# Fitting a nanobody to an HTH HARE-type domain, swap by swap

The target is an HTH HARE-type domain-containing protein from Halioglobus: MNHPLLTVTDKVMNMIRSMVCLAMRVAHRRGATSDEIADFLSDWAPDSPGVYHTGLIERALEDLMSEGKVFQAGARWYLAGAVR

The starting binder is a nanobody (VHH): EVQLQASGGGLVQAGGSLRLSCAASRSISDLFAMGWYRQAPGKQRELVASITSGGNTIYPDSVKGRFAISRDNAENTVYLQMNSLKPEDTAVYYCNTQDYNVRDFWGQGTQVTVSS

The site is mostly helical. Target residues Met19, Cys21, Leu22, Val26 and Trp44 offer hydrophobic surface, while Arg17, Arg25, Glu67 and Lys69 bring charge. The nanobody meets it with its three CDR loops and part of its framework. Numbering is sequential along each chain, with no antibody scheme applied.

All structures and outcomes here are computed rather than measured, so read every effect on binding as a prediction. Each variant is compared with the parent sequence, the best design up to that point, and every swap is in the nanobody.

## 1. What do F32G and N101E do together?

The variant ranks far worse than the start and is dropped. Phe32 in CDR1 rests against the target's Ser18, Met19 and Leu22, while Asn101 in CDR3 only grazes Arg17 and Glu67. The variant has no reliable modelled pose. Losing the aromatic ring is a plausible cause, though the two swaps cannot be separated.

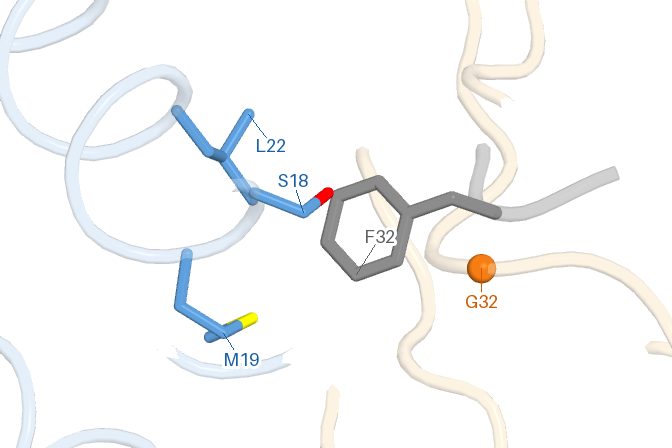
F32G beside target Ser18, Met19 and Leu22, with the old side chain in gray, the new in orange and target residues in blue. Throughout, dashed lines are the polar contacts of just the one model drawn; the text counts only contacts that most of the models share.

## 2. How does F32Y fare alongside V102D?

This pair underperforms badly in silico. Val102 in CDR3 normally nestles among the target's Arg17, Cys21, Leu64 and Lys69. Aspartate would bring charge into that partly hydrophobic spot, and Tyr32 would add a hydroxyl near the target's Met19 and Leu22. Either could be costly to bury, but the pose is too uncertain to tell.

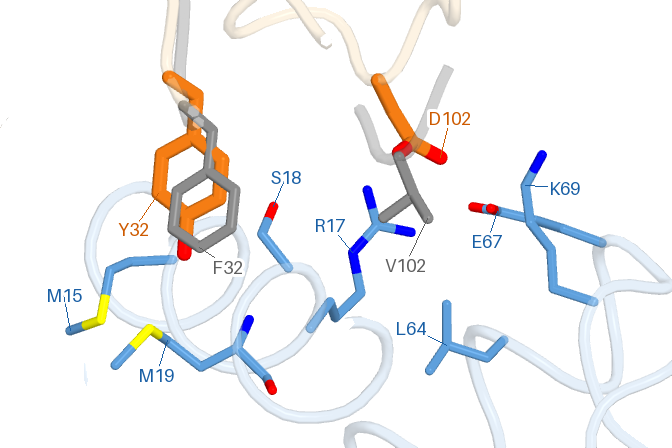
F32Y and V102D laid onto the parent's pose, with target Arg17, Met19, Leu64 and Lys69.

## 3. What happens with D104W?

It ranks far worse, so the start remains the parent sequence. Asp104 in CDR3 forms a salt bridge with the target's Arg25. Bulky, neutral tryptophan cannot reproduce that pairing, which may be why no convincing complex emerges.

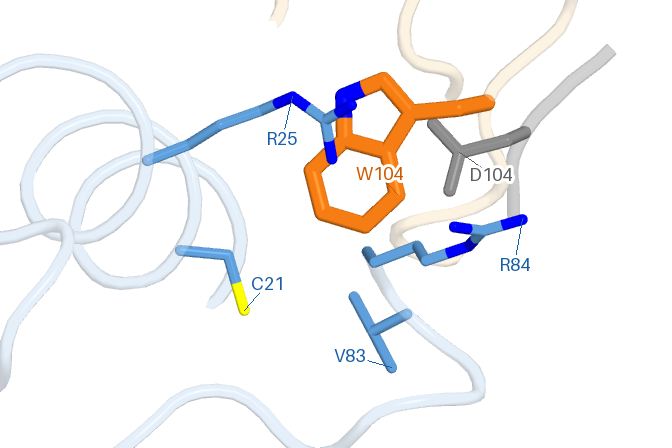
D104W with target Cys21, Arg25, Val83 and Arg84.

## 4. Where do Q98L and V102L leave the design?

The two CDR3 swaps outperform the start in silico, and both are carried forward. Gln98 hydrogen-bonds to the target's Arg25, whereas Leu98 lies against both Leu22 and Arg25. Leu102 keeps valine's contacts with Arg17, Cys21 and Lys69, trades Leu64 for Ser18, and loses a backbone hydrogen bond to Lys69.

Several CDR2 contacts also disappear, while the binder's Phe32 reaches the target's Met15. Extra hydrophobic packing may outweigh the lost bonds, but this variant alone cannot say which leucine matters.

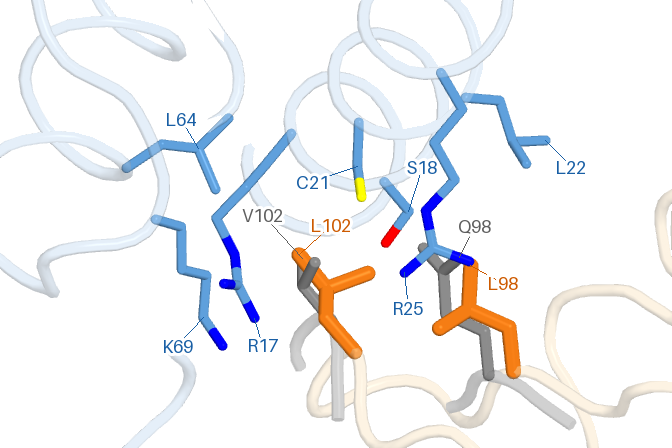
Q98L and V102L with target Arg17, Cys21, Leu22, Arg25 and Lys69.

## 5. How does D104W behave beside the two leucines?

Again it underperforms by a wide margin in silico. Asp104 still pairs with the target's Arg25 in the parent sequence, and the tryptophan variant again lacks a dependable pose. The same result in two backgrounds suggests that the charge is needed, the bulk is unwelcome, or both.

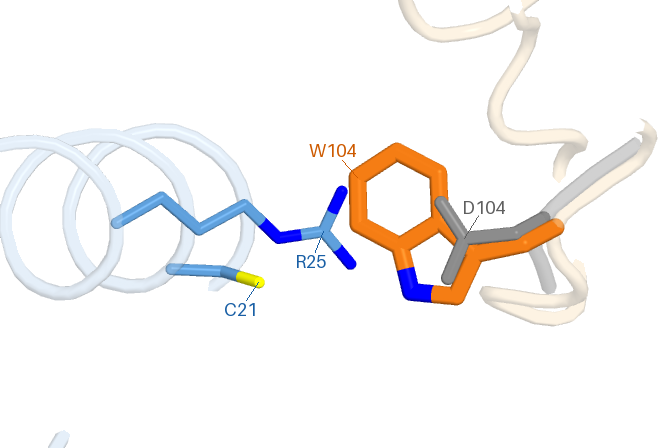
D104W laid onto the parent's pose, near target Cys21 and Arg25.

## 6. What comes of I58V?

The ranking hardly moves, and isoleucine stays. Ile58 in CDR2 leans on the target's Trp44. Valine, one carbon smaller, keeps that contact and also touches Leu22 and Val26. A shorter branched side chain appears adequate for this hydrophobic patch, though the added contacts bring no clear benefit.

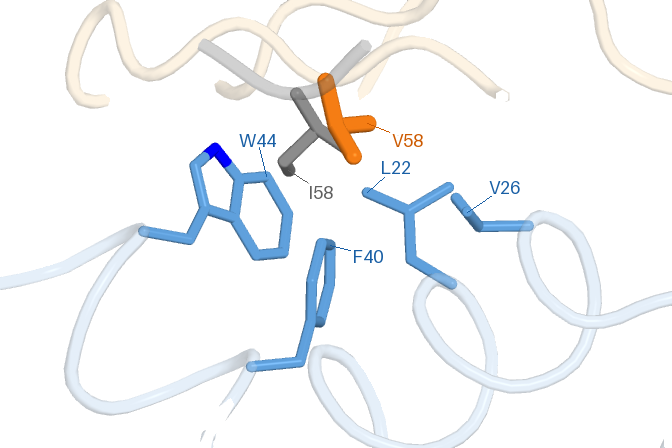
I58V with target Leu22, Val26, Phe40 and Trp44.

## 7. What is the effect of S50K with Y100R?

The variant ranks far worse than the parent sequence. Ser50 in CDR2 just brushes the target's Leu22, and Tyr100 in CDR3 has a backbone hydrogen bond to Asn14. Both swaps add positive charge facing a helix that already carries Arg17 and Arg25. Repulsion or crowding is conceivable, but there is no trustworthy pose to check.

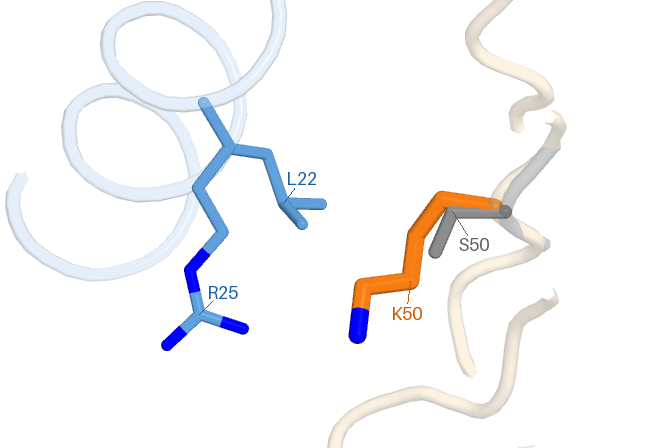
S50K laid onto the parent's pose, beside target Leu22 and Arg25.

## 8. What if L102V restores the original valine?

It performs on a par with the parent sequence in silico, so Leu102 is retained. Valine recovers its contact with the target's Leu64 and its backbone bond to Lys69. This variant differs from the start only by Q98L, which points to Leu98 as the source of the earlier gain. Here Leu98 no longer touches the target's Arg25, so its packing against Leu22 is probably what counts.

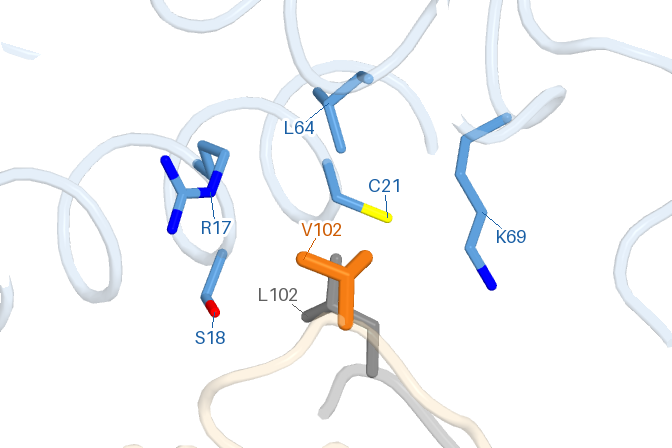
L102V with target Arg17, Ser18, Cys21, Leu64 and Lys69.

## 9. How do I58F and L98Q combine?

They rank far worse, and neither is kept. Glutamine removes the leucine that covers the target's Leu22, and phenylalanine puts a rigid ring where Ile58 meets Trp44. The variant cannot be placed with confidence. Since the start has a defined interface with Gln98, crowding at position 58 may contribute.

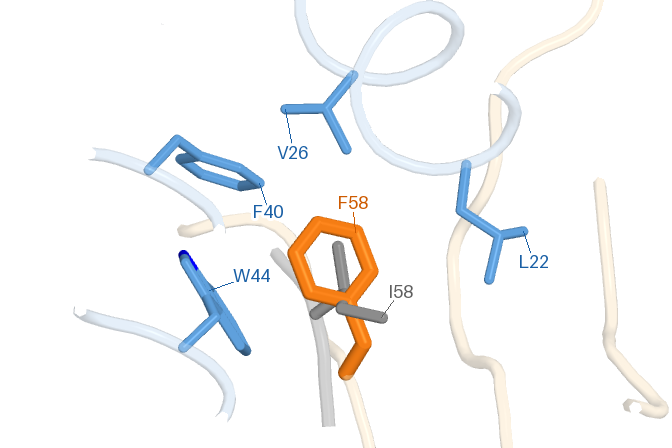
I58F with target Leu22, Val26, Phe40 and Trp44.

## 10. What does N56I change?

This single swap ranks better and joins the parent sequence. Asn56 in CDR2 only skims the target's Met19, Trp44 and Ala45, while isoleucine settles against Trp44. A hydrophobic side chain likely suits the indole ring better than a polar amide does. Elsewhere, the nanobody's framework Trp106 gains contact with the target's Arg84.

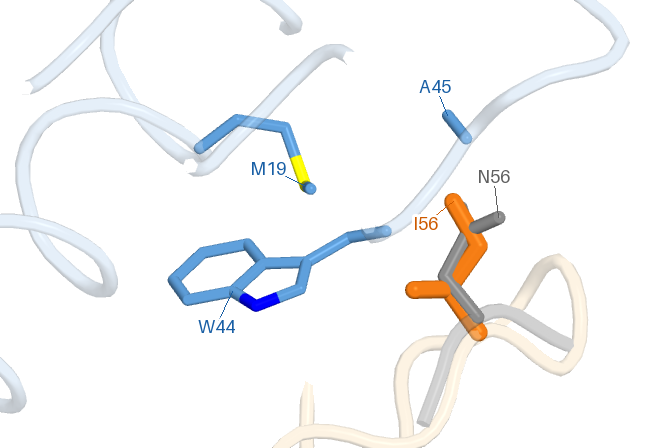
N56I with target Met19, Trp44 and Ala45.

## 11. How does the design respond to I58S?

It underperforms heavily in silico. Ile58 now lies against the target's Leu22 and Trp44, and with serine no reliable pose is found. Given that valine is tolerated, serine is probably too small and polar to cover this patch.

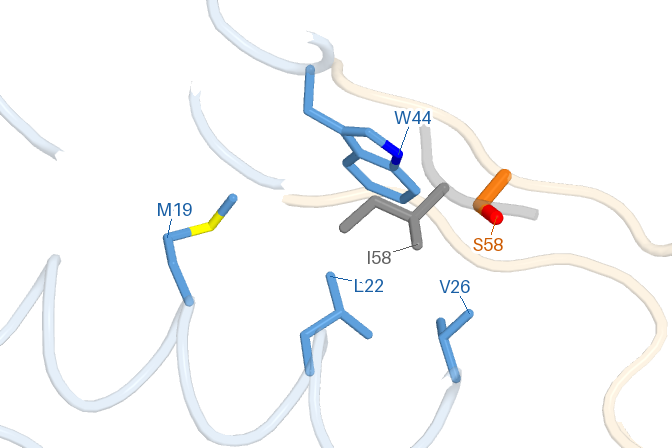
I58S with target Met19, Leu22, Val26 and Trp44.

## 12. And what about I58M?

Methionine ranks about level with isoleucine, which remains in place. It preserves the contacts with the target's Leu22 and Trp44 and extends to Met19. Position 58 seems to accept several nonaromatic hydrophobic shapes about equally.

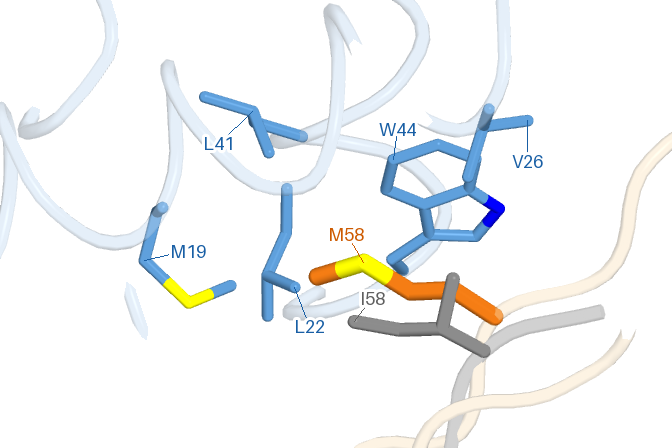
I58M with target Met19, Leu22, Val26 and Trp44.

## 13. What follows from D30S and Y100S?

The result is roughly a tie, and the parent sequence stands. Position 30 in CDR1 has no consistent target contact with either residue. Ser100 lacks Tyr100's backbone bond to the target's Asn14 and only grazes Arg17 and Ser18. Neither original side chain looks essential, unless the two effects cancel.

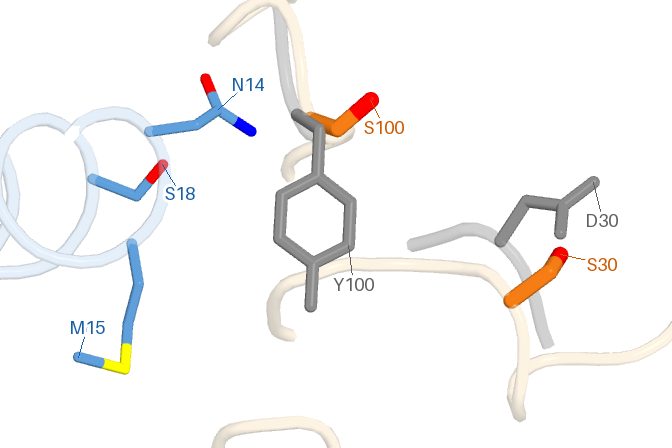
D30S and Y100S with target Asn14, Met15 and Ser18.

## 14. Where does L102W rank?

It ranks far worse than the parent sequence. Tryptophan still touches the target's Arg17, Ser18 and Lys69 and adds Leu64 and Glu67, but it loses Cys21. The large ring may fit this recess poorly, although the contacts alone do not explain so steep a drop.

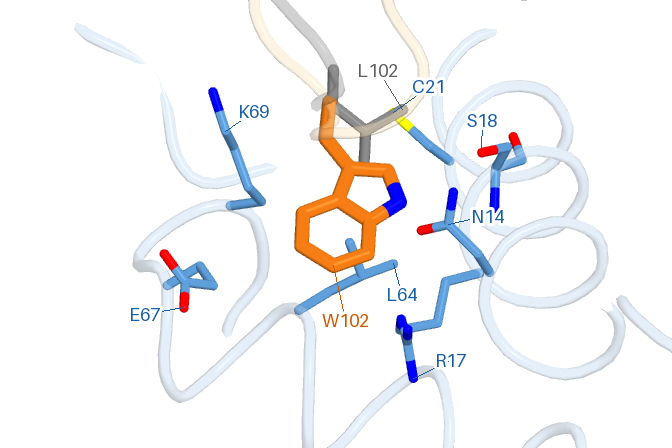
L102W with target Arg17, Cys21, Leu64, Glu67 and Lys69.

## 15. How does G54S fare with L102R?

The variant outperforms the parent sequence in silico, and both swaps are adopted. Arg102 keeps leucine's packing against the target's Arg17, Ser18 and Cys21. It adds hydrogen bonds to Asn14 and Ser18, a salt bridge with Glu67 and a backbone bond to Lys69, at the price of sitting near the positive charge of Arg17.

Position 54 in CDR2 makes no lasting contact before or after. Arginine, with its hydrocarbon stem and charged tip, is therefore the likelier contributor, though neither swap is tested alone.

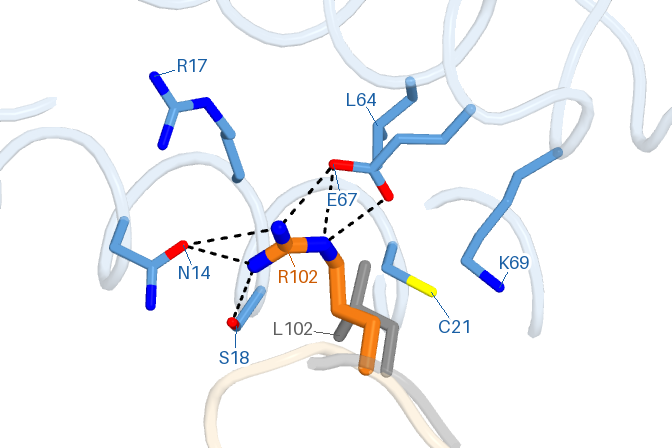
L102R with target Asn14, Arg17, Ser18, Cys21, Glu67 and Lys69.

## 16. What does R102H do?

Histidine ranks worse, so arginine stays. His102 still fits against the target's Arg17, Ser18 and Cys21, and it hydrogen-bonds to Ser18 and Glu67. The salt bridge and the bond to Asn14 are gone, however, suggesting that a shorter, mostly neutral side chain cannot match arginine's reach and charge.

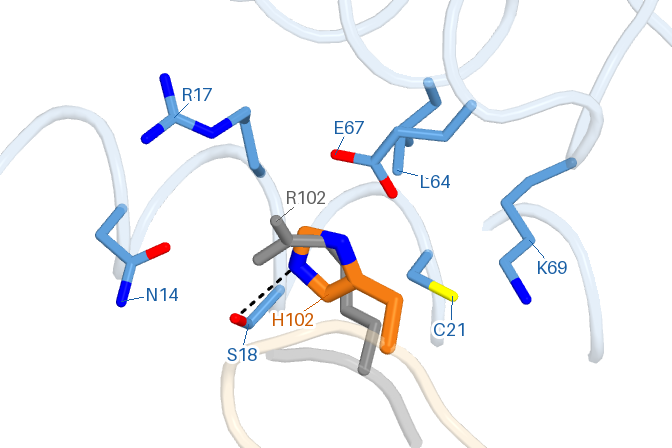
R102H with target Asn14, Arg17, Ser18, Cys21 and Glu67.

## 17. What if D104Q accompanies R102H?

Together they rank far worse than the parent sequence. His102 again lacks the salt bridge to the target's Glu67, and Gln104 replaces the one to Arg25 with a hydrogen bond and packing. The nanobody's framework loosens too: Tyr37 loses its hydrogen bond to Arg25, and Leu47 its contact there. The drop exceeds that of R102H alone, which supports a role for negative charge at 104.

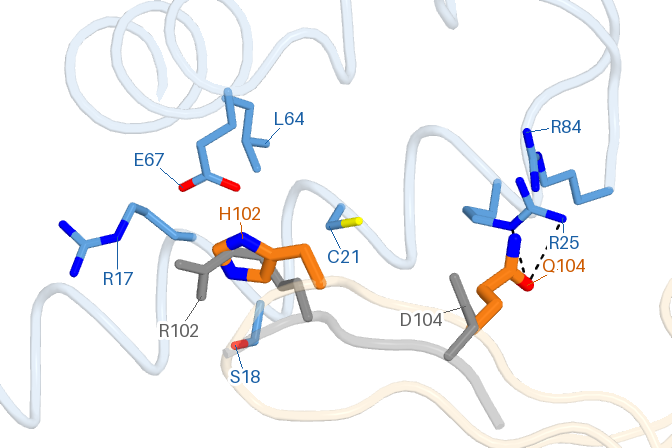
R102H and D104Q with target Arg17, Cys21, Arg25 and Glu67.

## 18. How does S50V compare?

It roughly matches the parent sequence in silico and is not taken up. Valine turns serine's glancing touch on the target's Leu22 into real packing, and the binder's Leu47 picks up the target's Val26. There seems to be room for a small hydrophobic group, but little reward for it.

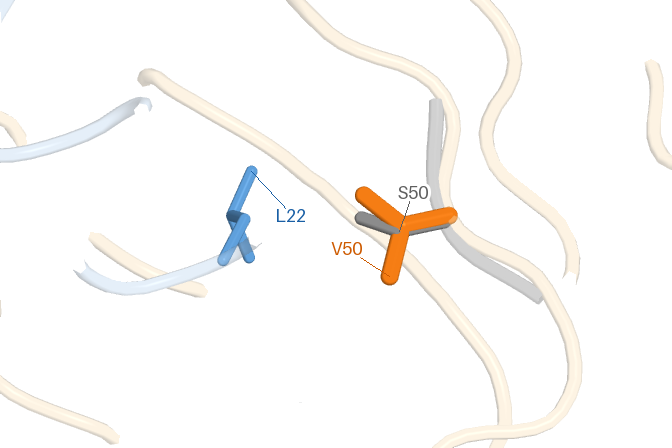
S50V beside target Leu22.

## 19. What do I58L and R102Y bring?

The pair underperforms sharply in silico and is discarded. Leu58 touches the target's Leu22 and Trp44 just as isoleucine does. Tyr102 hydrogen-bonds to Glu67 but gives up the salt bridge, the Cys21 contact and the bonds to Asn14, Ser18 and Lys69. Those losses make tyrosine the stronger suspect, without clearing leucine.

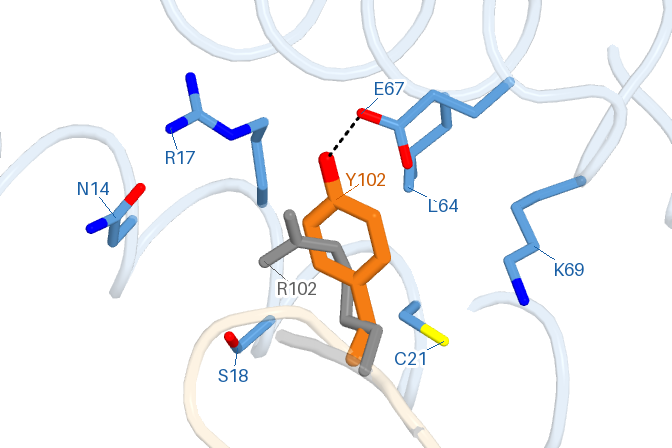
R102Y with target Asn14, Arg17, Cys21, Leu64 and Glu67.

## What this target wants from a binder

The best design carries G54S, N56I, Q98L and V102R. It ranks far better than the start, and its interface is predicted with confidence.

Its sequence is: EVQLQASGGGLVQAGGSLRLSCAASRSISDLFAMGWYRQAPGKQRELVASITSSGITIYPDSVKGRFAISRDNAENTVYLQMNSLKPEDTAVYYCNTLDYNRRDFWGQGTQVTVSS

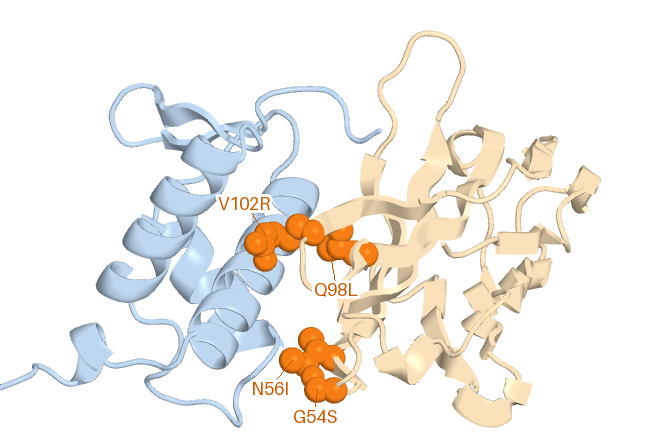
The whole final complex, with the target in pale blue, the binder in pale orange and side chains that differ from the start as orange spheres.

The predictions favor hydrophobic cover over the target's Met19, Leu22 and Trp44, supplied by the binder's Phe32, Ile56, Ile58 and Leu98. At 56 and 98, branched hydrophobic side chains do better than amides. At 58, isoleucine, valine and methionine are comparable, while serine fares poorly, as does the one variant containing phenylalanine.

Around that patch, they favor complementary charges. The binder's Asp104 pairs with the target's Arg25, supported by framework Tyr37 and Leu47. Arginine is preferred at 102, where it can lie against the target's Cys21 and still reach Glu67.

The predictions argue against removing the charge at 104 or placing large aromatic rings at 102. Glycine or tyrosine at 32, aspartate at 102 and positive charges at 50 and 100 also deserve caution, though each appears only in a double swap. Extra contacts alone often leave the ranking unchanged, so look for side chains whose size and charge suit the particular target residues they face.